The starting design is a nanobody that lies against a largely hydrophobic strand surface of its target, a DUF861 domain-containing protein (possibly just one domain of it) from a Solirubrobacterales bacterium.

Target sequence: MNRHPVLEDLTPDPPEPDQIVSGTPEISELTLLEASDGSVAGLWQLTPGVVTDTEVEESFMVITGNGRVLFEDGSELKLAPGVIHHFEGGEKTTWEIDETLLKAYWIR

Starting nanobody: EVQLVESGGGQVETGGSLRLSCQASGSEQSNTLSAWFRQRPGKEREFVATIMNHDVSDTYGSSVKGRFTISRDNAKSTVYLQMNSLKPEDTAVYYCYALLLFTTSWGQGTQVTVSS

Folding the sequences together gives this model.
Amino acid sequence: MNRHPVLEDLTPDPPEPDQIVSGTPEISELTLLEASDGSVAGLWQLTPGVVTDTEVEESFMVITGNGRVLFEDGSELKLAPGVIHHFEGGEKTTWEIDETLLKAYWIR
Amino acid sequence: EVQLVESGGGQVETGGSLRLSCQASGSEQSNTLSAWFRQRPGKEREFVATIMNHDVSDTYGSSVKGRFTISRDNAKSTVYLQMNSLKPEDTAVYYCYALLLFTTSWGQGTQVTVSS
């Protein structure tokens, strides 16, 4: 049974209050695959606003939306459909979302 | 290791059509999504289209929306890009991409040339 999982199947996973810098951003997610070794692939959605996070090792591609990720060293990753990025893990990030962002990701 | 092999490129006149294929060797069952990217002469690689391994929304770059369609045939481990109403600015090397459960993979690319 196949269907569009983005809006109908995502489950709220709200940010902790101390992660919210501005706005009323909401996080939701859907796990699509889970391997026996604990690796996970899924969808992650973040609505407009600004949140902070500490990243795990993860690869992702943006499906829809736009915004940016700011890193501690002042560098920036622009987010737009098709942007691909790999976090090594441990990066402290700020996500500034202009239009609701949907990404596909995997984590080992 | 998963390998992706693109085919279907070639030369076509403006307004014409081509269908690109991307065949995966190995386990496509682990794919989270498949995508097409392209690199036009002198430009950075840009997003063309993506489709999830299951029946998930397909998303397109603004320059190709309405003209290109991404699809898949899981029995053949193949992702397709149907390109219609081609323009000279669609001339590029087209790359297949897969985000897999354990890794990511790129194909070697296939040249598409659209003549005026």
């Amino acid at each position: 049974m196949n269907r569009h999982p983005v809006l109908e199947d995502l489950t709220p996973d709200p940010p902790e209050p101390d992660q919210i810098v501005s706005g009323t951003p909401e996080i939701s997610e859907l796990t699509l695959l889970e391997a026996s070794d604990g690796s996970v692939a899924g969808l992650w959605q973040l609505t407009p606003g600004v949140v902070t996070d500490t990243e795990v090792e993860e690869s992702f591609m943006v499906i829809t939306g736009n915004g940016r990720v700011l890193f501690e060293d002042g560098s920036e990753l622009k987010l737009a459909p098709g942007v691909i990025h790999h976090f090594e893990g441990g990066e402290k990030t700020t996500w500034e979302i202009d239009e609701t962002l949907l990404k596909a990701y995997w984590i080992r | 290791e998963v390998q992706l092999v693109e085919s279907g490129g070639g030369q076509v006149e403006t307004g014409g059509s081509l269908r690109l294929s991307c065949q995966a060797s190995g386990s496509e069952q682990s794919n989270t999504l498949s995508a097409w990217f392209r690199q036009r002469p002198g430009k950075e690689r840009e997003f063309v289209a993506t489709i999830m391994n299951h029946d998930v929304s397909d998303t397109y770059g603004s320059s190709v929306k309405g003209r290109f369609t991404i699809s898949r045939d899981n029995a053949k481990s193949t992702v397709y890009l149907q390109m219609n109403s081609l323009k000279p600015e669609d001339t590029a090397v087209y790359y297949c991409y897969a985000l897999l459960l354990f890794t990511t993979s790129w194909g070697q690319g296939t040249q598409v040339t659209v003549s005026s």

All structures and outcomes here are computed predictions, with nothing measured. Residues are numbered sequentially along each chain, without an antibody scheme.

Binder Leu33, Ala35, Phe37, Thr50 and Tyr97 surround target Met61, while binder Phe37, Tyr97 and Trp106 cover target Ile84. In CDR2, Met52 rests on target Leu43 and Ile63, and Ser57 hydrogen-bonds to target His4. In CDR3, Leu99 lies along target Ala104, Tyr105 and Trp106, with binder Leu101 and Phe102 against target Ala35. Each variant is built on and compared with the best design so far, the incumbent.

## Variant 1

T50V + D55W leaves predicted affinity about the same, and the starting design stays. In CDR2, Val50 keeps target Met61 and adds Ile63, while Trp55 covers target Pro5, Val6, Leu30 and Leu32, where aspartate only grazed His4 and Pro5. Lost CDR3 contacts with target Tyr105 and Val40 may offset these gains.

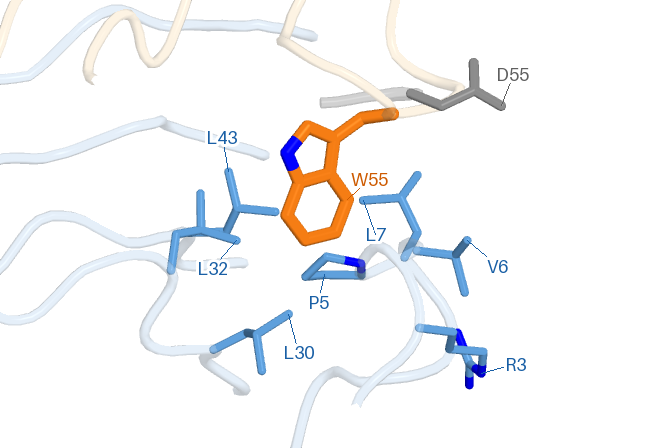
D55W near target Pro5, Val6, Leu30 and Leu32, with the old side chain gray, the new one orange and target residues blue. Throughout, dashed lines are the polar contacts of just the one model drawn; the text follows the consensus of the predictions, so the two can differ.

## Variant 2

N31V + T50M + H54L + S57T ranks worse and is dropped. Binder Thr50 sat on target Met61 and binder Ser57 bonded to target His4, whereas the other two positions contributed little contact. Methionine could crowd target Met61, but the variant has no reliable pose in which to check this.

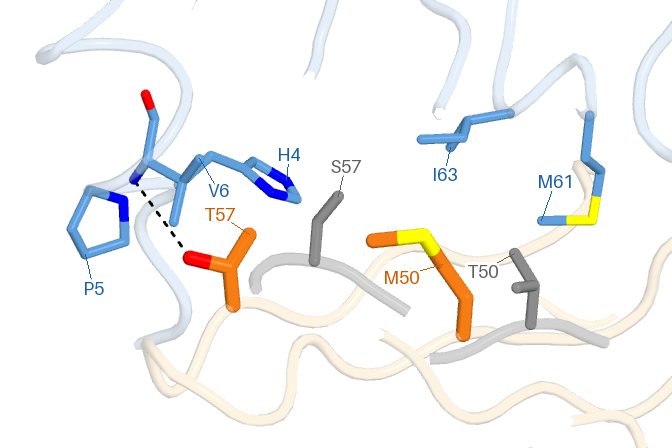
S57T and T50M with target His4, Pro5, Met61 and Ile63.

## Variant 3

M52Y + L100F + F102H + T103W is predicted to destabilize the complex and is set aside. Rings replace the flexible CDR2 Met52, which fitted against target Leu43 and Ile63, and CDR3 Leu100 and Thr103, which only brushed target Trp106. The added bulk may be hard to accommodate, though the placement is too uncertain to implicate any one change.

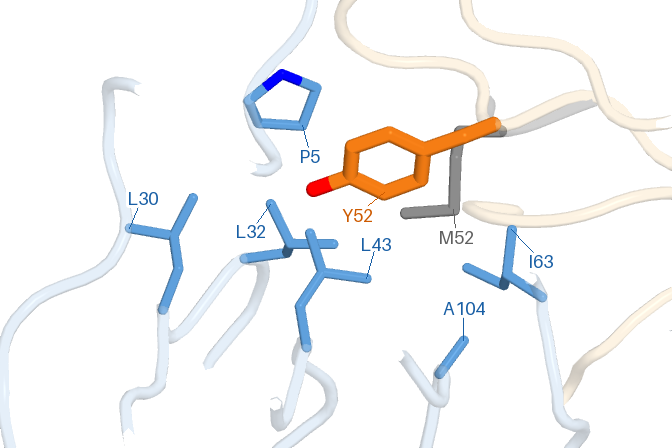
M52Y, laid onto the earlier design's pose, among target Leu32, Leu43 and Ile63.

## Variant 4

H54R ranks level with the incumbent and is not kept. The CDR2 histidine had no stable contact, and arginine only skims target Leu32. Binder Leu33 picks up target Ala104, with no evident benefit.

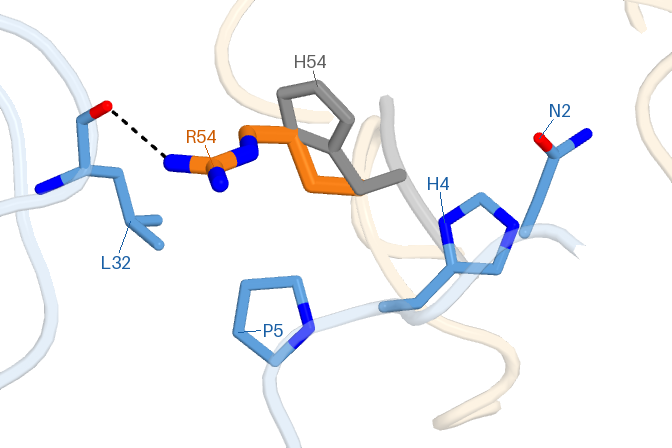
H54R near target His4, Pro5 and Leu32.

## Variant 5

With D55I, predicted affinity increases, giving a new incumbent. CDR2 Ile55 packs against target Pro5 and Val6, where aspartate scarcely reached the surface. A compact hydrocarbon side chain plausibly suits this nonpolar patch better than a carboxylate, which is costly to strip of water. Binder Leu33 also gains target Ala104, but it did so in variant 4 without effect.

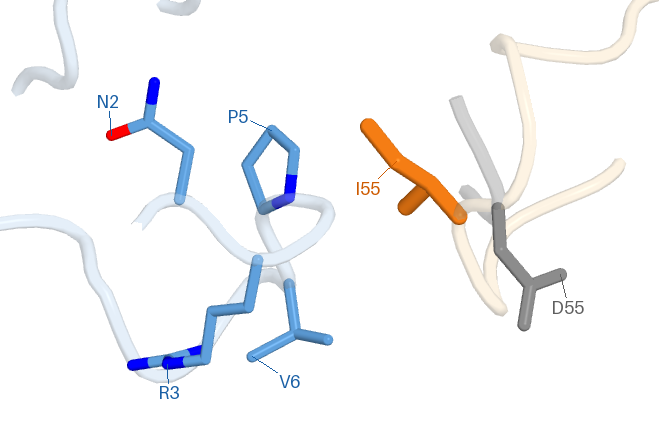
D55I beside target Arg3, Pro5 and Val6.

## Variant 6

T32M + T59I + L101G + F102Q is inferior by the score and is discarded. The two threonines made only marginal contact, but CDR3 Leu101 covered target Leu33, Val40 and Ala41, and Phe102 covered target Ala35, Ser39 and Trp106. Removing both hydrophobic groups may loosen the loop, although no dependable pose emerges to confirm it.

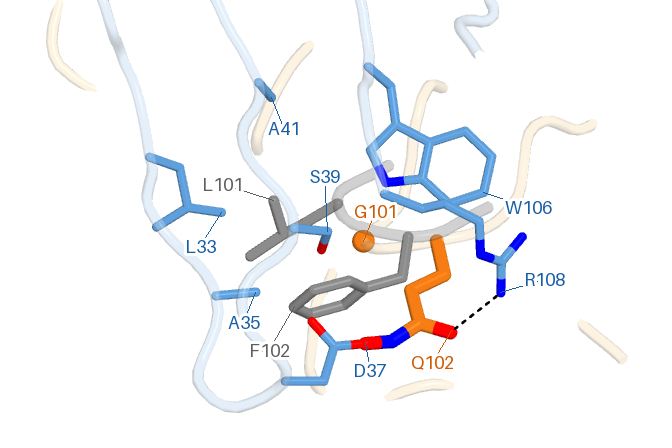
F102Q and L101G near target Leu33, Ala35, Ser39, Ala41 and Trp106.

## Variant 7

Predicted affinity decreases with T32K + Y97F, so the incumbent stands. CDR1 Lys32 makes firmer contact with target Leu33 than threonine did, and CDR3 Phe97 retains target Met61 and Ile84. Binder Leu99, however, trades target Ala104 and Tyr105 for Trp106, and binder Leu33 loses target Ala104. That shift could stem from either the longer, charged lysine or the missing hydroxyl.

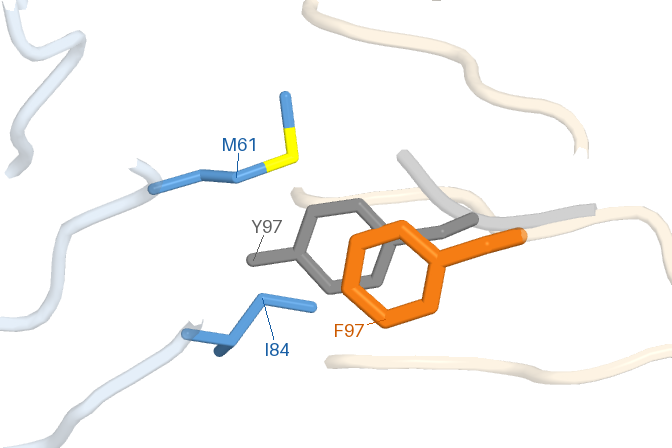
Y97F against target Met61 and Ile84.

## Variant 8

F102G is predicted to stabilize the complex and is carried forward. The CDR3 ring gives up its packing on target Ala35, Ser39 and Trp106, and the glycine backbone hydrogen-bonds to target Arg108. Binder Leu99 gains target Phe60 and Trp106, and binder Leu101 gains target Ser39. Despite its contacts, the ring may have kept the loop from settling.

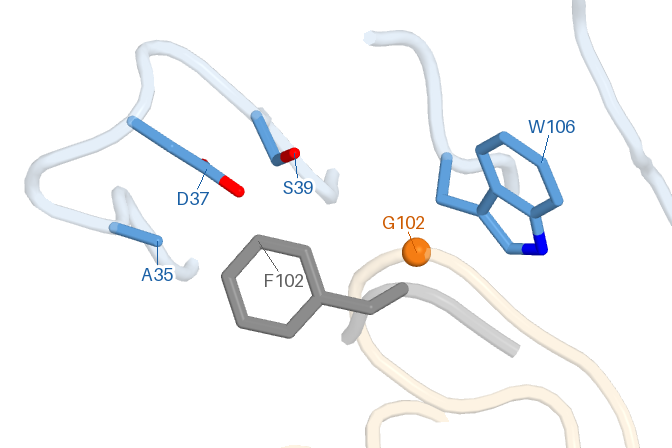
F102G near target Ala35, Asp37, Ser39 and Trp106.

## Variant 9

G102R makes no real difference to the ranking, and glycine stays. Binder Arg102 preserves the backbone bond to target Arg108, adds a salt bridge to Asp37 and rests on Ser39. An exposed ion pair may only repay the cost of ordering and desolvating it. The result also suggests that glycine's flexibility is not essential.

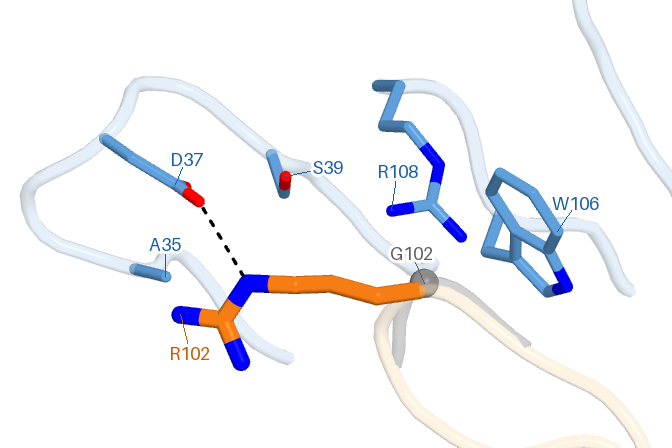
G102R with target Asp37, Ser39, Trp106 and Arg108.

## Variant 10

H54R + S57Y ranks better and becomes the incumbent. In CDR2, Arg54 lies on target Leu32 and Leu33, as histidine now did. Ser57 had no lasting contact by this stage, whereas Tyr57 reaches target Leu7 and Ile63. Binder Val56 also gains a backbone-to-backbone hydrogen bond with target Pro5, and binder Leu99 exchanges target Phe60 for Ser59. Since H54R alone was neutral, tyrosine is the likelier contributor, though that test used an earlier background.

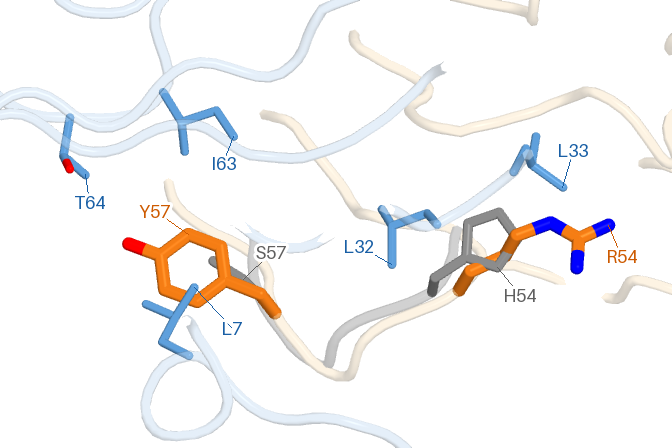
H54R and S57Y with target Leu7, Leu32, Leu33 and Ile63.

## Variant 11

L101T + G102E lowers predicted affinity and is not adopted. CDR3 Leu101 spanned target Leu33, Ala35, Ser39, Val40 and Ala41, but the smaller, polar threonine merely grazes target Trp106. Binder Glu102 loses the bond to target Arg108 and sits near target Asp37, where like charges could repel. The backbone bond from binder Thr103 to target Trp106 also disappears.

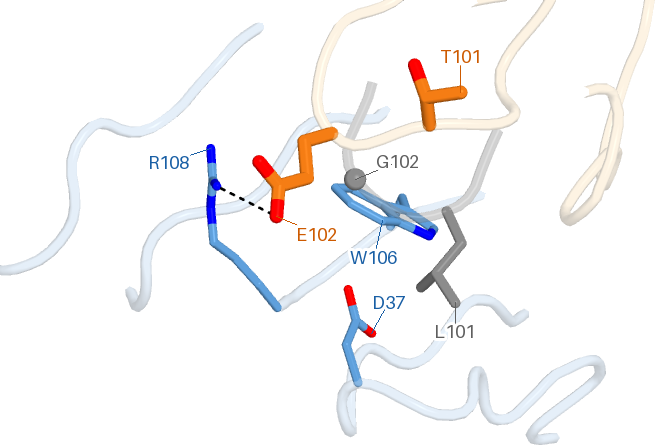
L101T and G102E near target Asp37, Trp106 and Arg108, with the old binder laid onto the new pose.

## Variant 12

A35L ranks far worse and is rejected. This CDR1 alanine sits directly against target Met61, in the middle of the interface, and with leucine the nanobody cannot be placed with confidence. There is probably room for little more than a methyl group here.

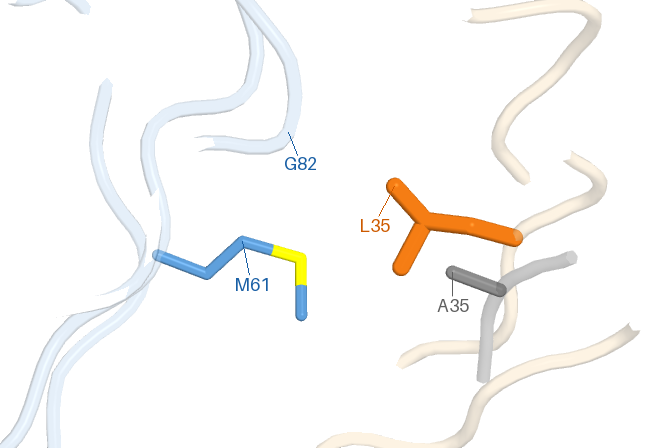
A35L beside target Met61 and Gly82.

## Variant 13

T59N + L99F + G102L + T104D is superior by the score, and all four changes are kept. CDR2 Asn59 hydrogen-bonds to the backbone of target Ile63, which threonine hardly touched. CDR3 Phe99 holds leucine's contacts with target Ser59, Ala104, Tyr105 and Trp106 and adds Phe60. Binder Leu102 replaces the backbone bond with packing on target Ser39, Trp106 and Arg108, while Asp104 remains peripheral. The fuller packing and new polar bond may outweigh a few contacts lost elsewhere, but no change is isolated.

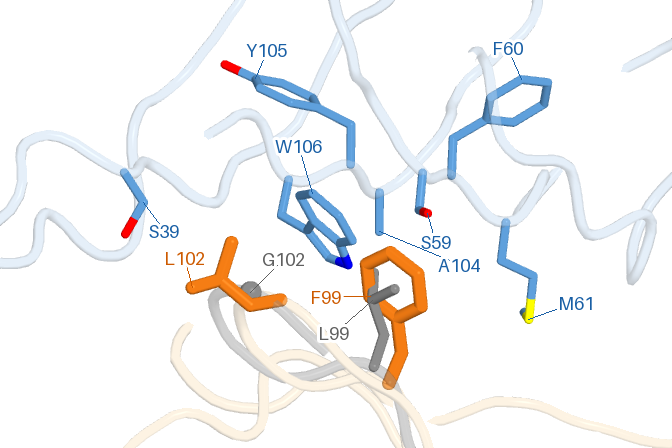
L99F and G102L with target Ser39, Ser59, Phe60, Ala104, Tyr105 and Trp106.

## Variant 14

S30M + T32S + F99Y + L101I brings a large decrease in predicted affinity and is abandoned. The two CDR1 changes weaken contact with target Leu33. In CDR3, Tyr99 retains only target Trp106, and Ile101 leaves target Ser39, Val40 and Ala41 for Leu33. CDR2 also loses the Val56 backbone bond and part of Ile55's packing. A buried hydroxyl or altered branching could disturb a close fit, however conservative the changes look.

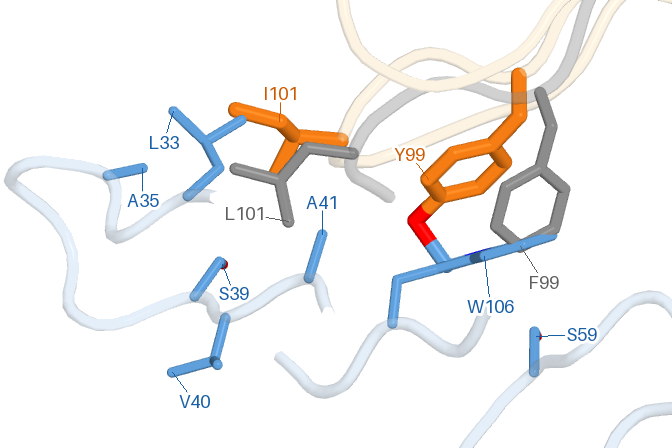
F99Y and L101I near target Leu33, Val40, Ala41, Ser59 and Trp106.

## Variant 15

Q29D + L102G ties with the incumbent, which remains in place. CDR1 position 29 only brushes target Leu33 with either side chain. Binder Gly102 gives up leucine's packing and restores the backbone bond to target Arg108. The two arrangements appear interchangeable, suggesting that leucine was not the main source of the gain in variant 13.

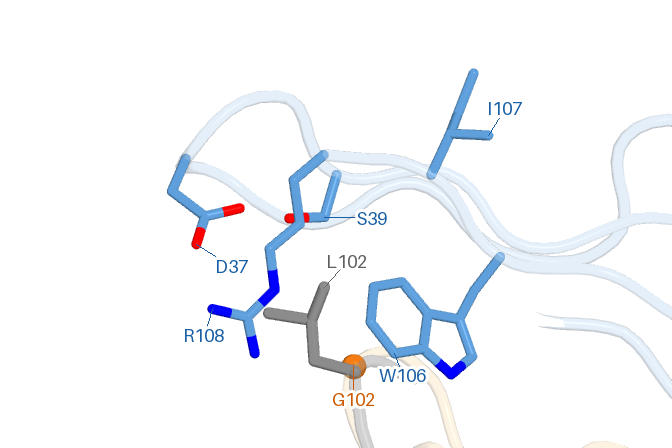
L102G near target Ser39, Trp106 and Arg108.

## Variant 16

I55W + L101F + L102Y + T103M is predicted to destabilize the complex severely and goes no further. CDR2 Trp55 gains target Leu30 and a hydrogen bond to Asp9 but loses Val6 and Leu7, and binder Arg54 comes off target Leu32 and Leu33. CDR3 Phe101 leaves target Ser39, Val40 and Ala41 for Leu33, while binder Tyr102 and Met103 lean on target Trp106. Together, the larger side chains seem to displace both loops.

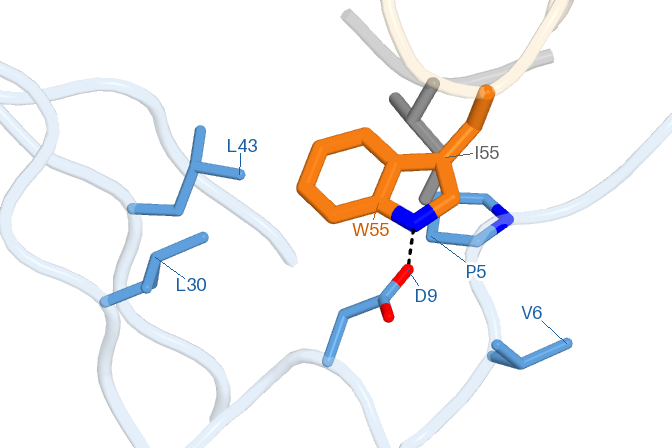
I55W near target Pro5, Val6, Asp9, Leu30 and Leu43, with the old binder laid onto the new pose.

## Variant 17

Y97S + L102I is far inferior by the score and is not retained. Neither new CDR3 residue holds a steady contact, whereas tyrosine covered target Met61 and Ile84 and leucine covered target Ser39, Trp106 and Arg108. Binder Thr50 also loses target Met61, while CDR1 Glu28 and Gln29 find new contacts. Removing a central ring probably lets the nanobody shift.

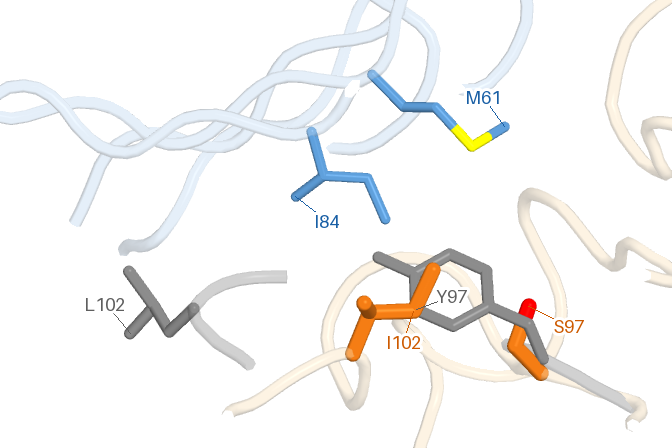
L102I and Y97S, with target Met61 and Ile84 drawn and the old binder laid onto the new pose.

## Variant 18

N53I + L102I ranks worse, leaving the incumbent unchanged. CDR2 position 53 stays clear of the target with either residue. Binder Ile102 bonds to target Arg108 through its backbone but lacks leucine's packing, and binder Thr32 and Leu33 lose target Leu33 and Ile63, respectively. Glycine made the same trade at position 102 without penalty, so these contacts do not fully explain the decline. The milder loss than in variant 17 points to Y97S as an added cost there.

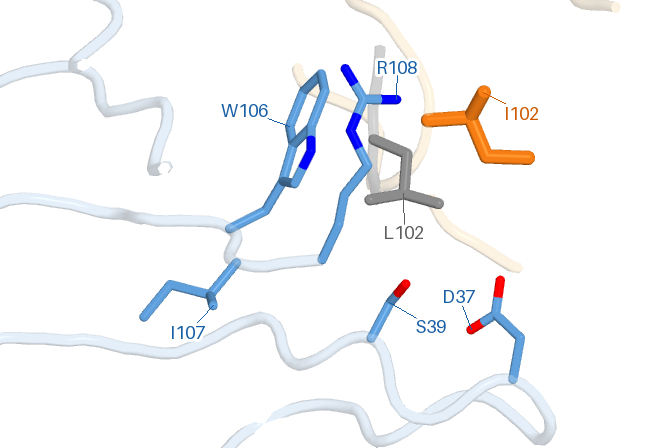
L102I near target Ser39, Trp106 and Arg108.

## The resulting design

The best design is variant 13, which ranks far better than the start and has a confidently predicted interface. It carries H54R + D55I + S57Y + T59N + L99F + F102L + T104D.

Final nanobody: EVQLVESGGGQVETGGSLRLSCQASGSEQSNTLSAWFRQRPGKEREFVATIMNRIVYDNYGSSVKGRFTISRDNAKSTVYLQMNSLKPEDTAVYYCYAFLLLTDSWGQGTQVTVSS

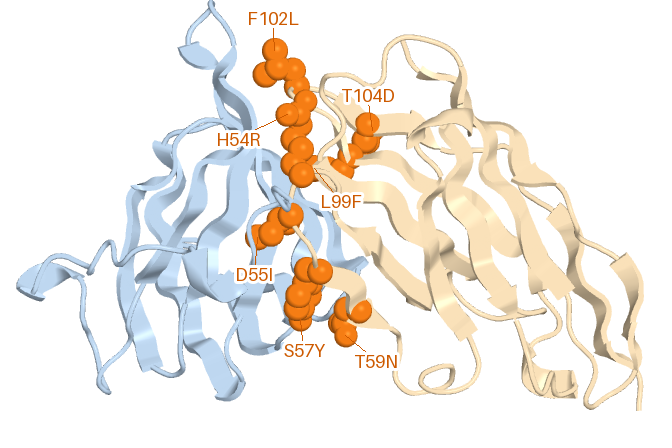
The final complex, with the target pale blue, the binder pale orange and side chains that differ from the start as orange spheres.

## What the target wants

The predictions favor a close hydrophobic fit around target Met61 and Ile84, with a small residue at binder position 35 and an aromatic ring at 97. In CDR2, they favor isoleucine at 55 against target Pro5, Val6 and Leu7 and, probably, tyrosine at 57 across target Leu7 and Ile63. The best design supplements these with hydrogen bonds from binder Val56 and Asn59 to the target backbone.

In CDR3, the favored arrangement has a nonpolar residue at 99, phenylalanine in the best design, against target Phe60 and Ala104 to Trp106. Leucine at 101 covers target Ser39 to Ala41, and every variant replacing it ranks lower, though always alongside other changes. Binder position 102 is more permissive, with glycine, arginine and leucine faring similarly and phenylalanine less well.

The clearest thing to avoid is extra bulk at binder position 35. With less certainty, the predictions also disfavor losing the ring at 97, adding a hydroxyl at 99, placing an acid near target Asp37 and enlarging several loop residues at once. New contacts at the rim do not by themselves raise predicted affinity.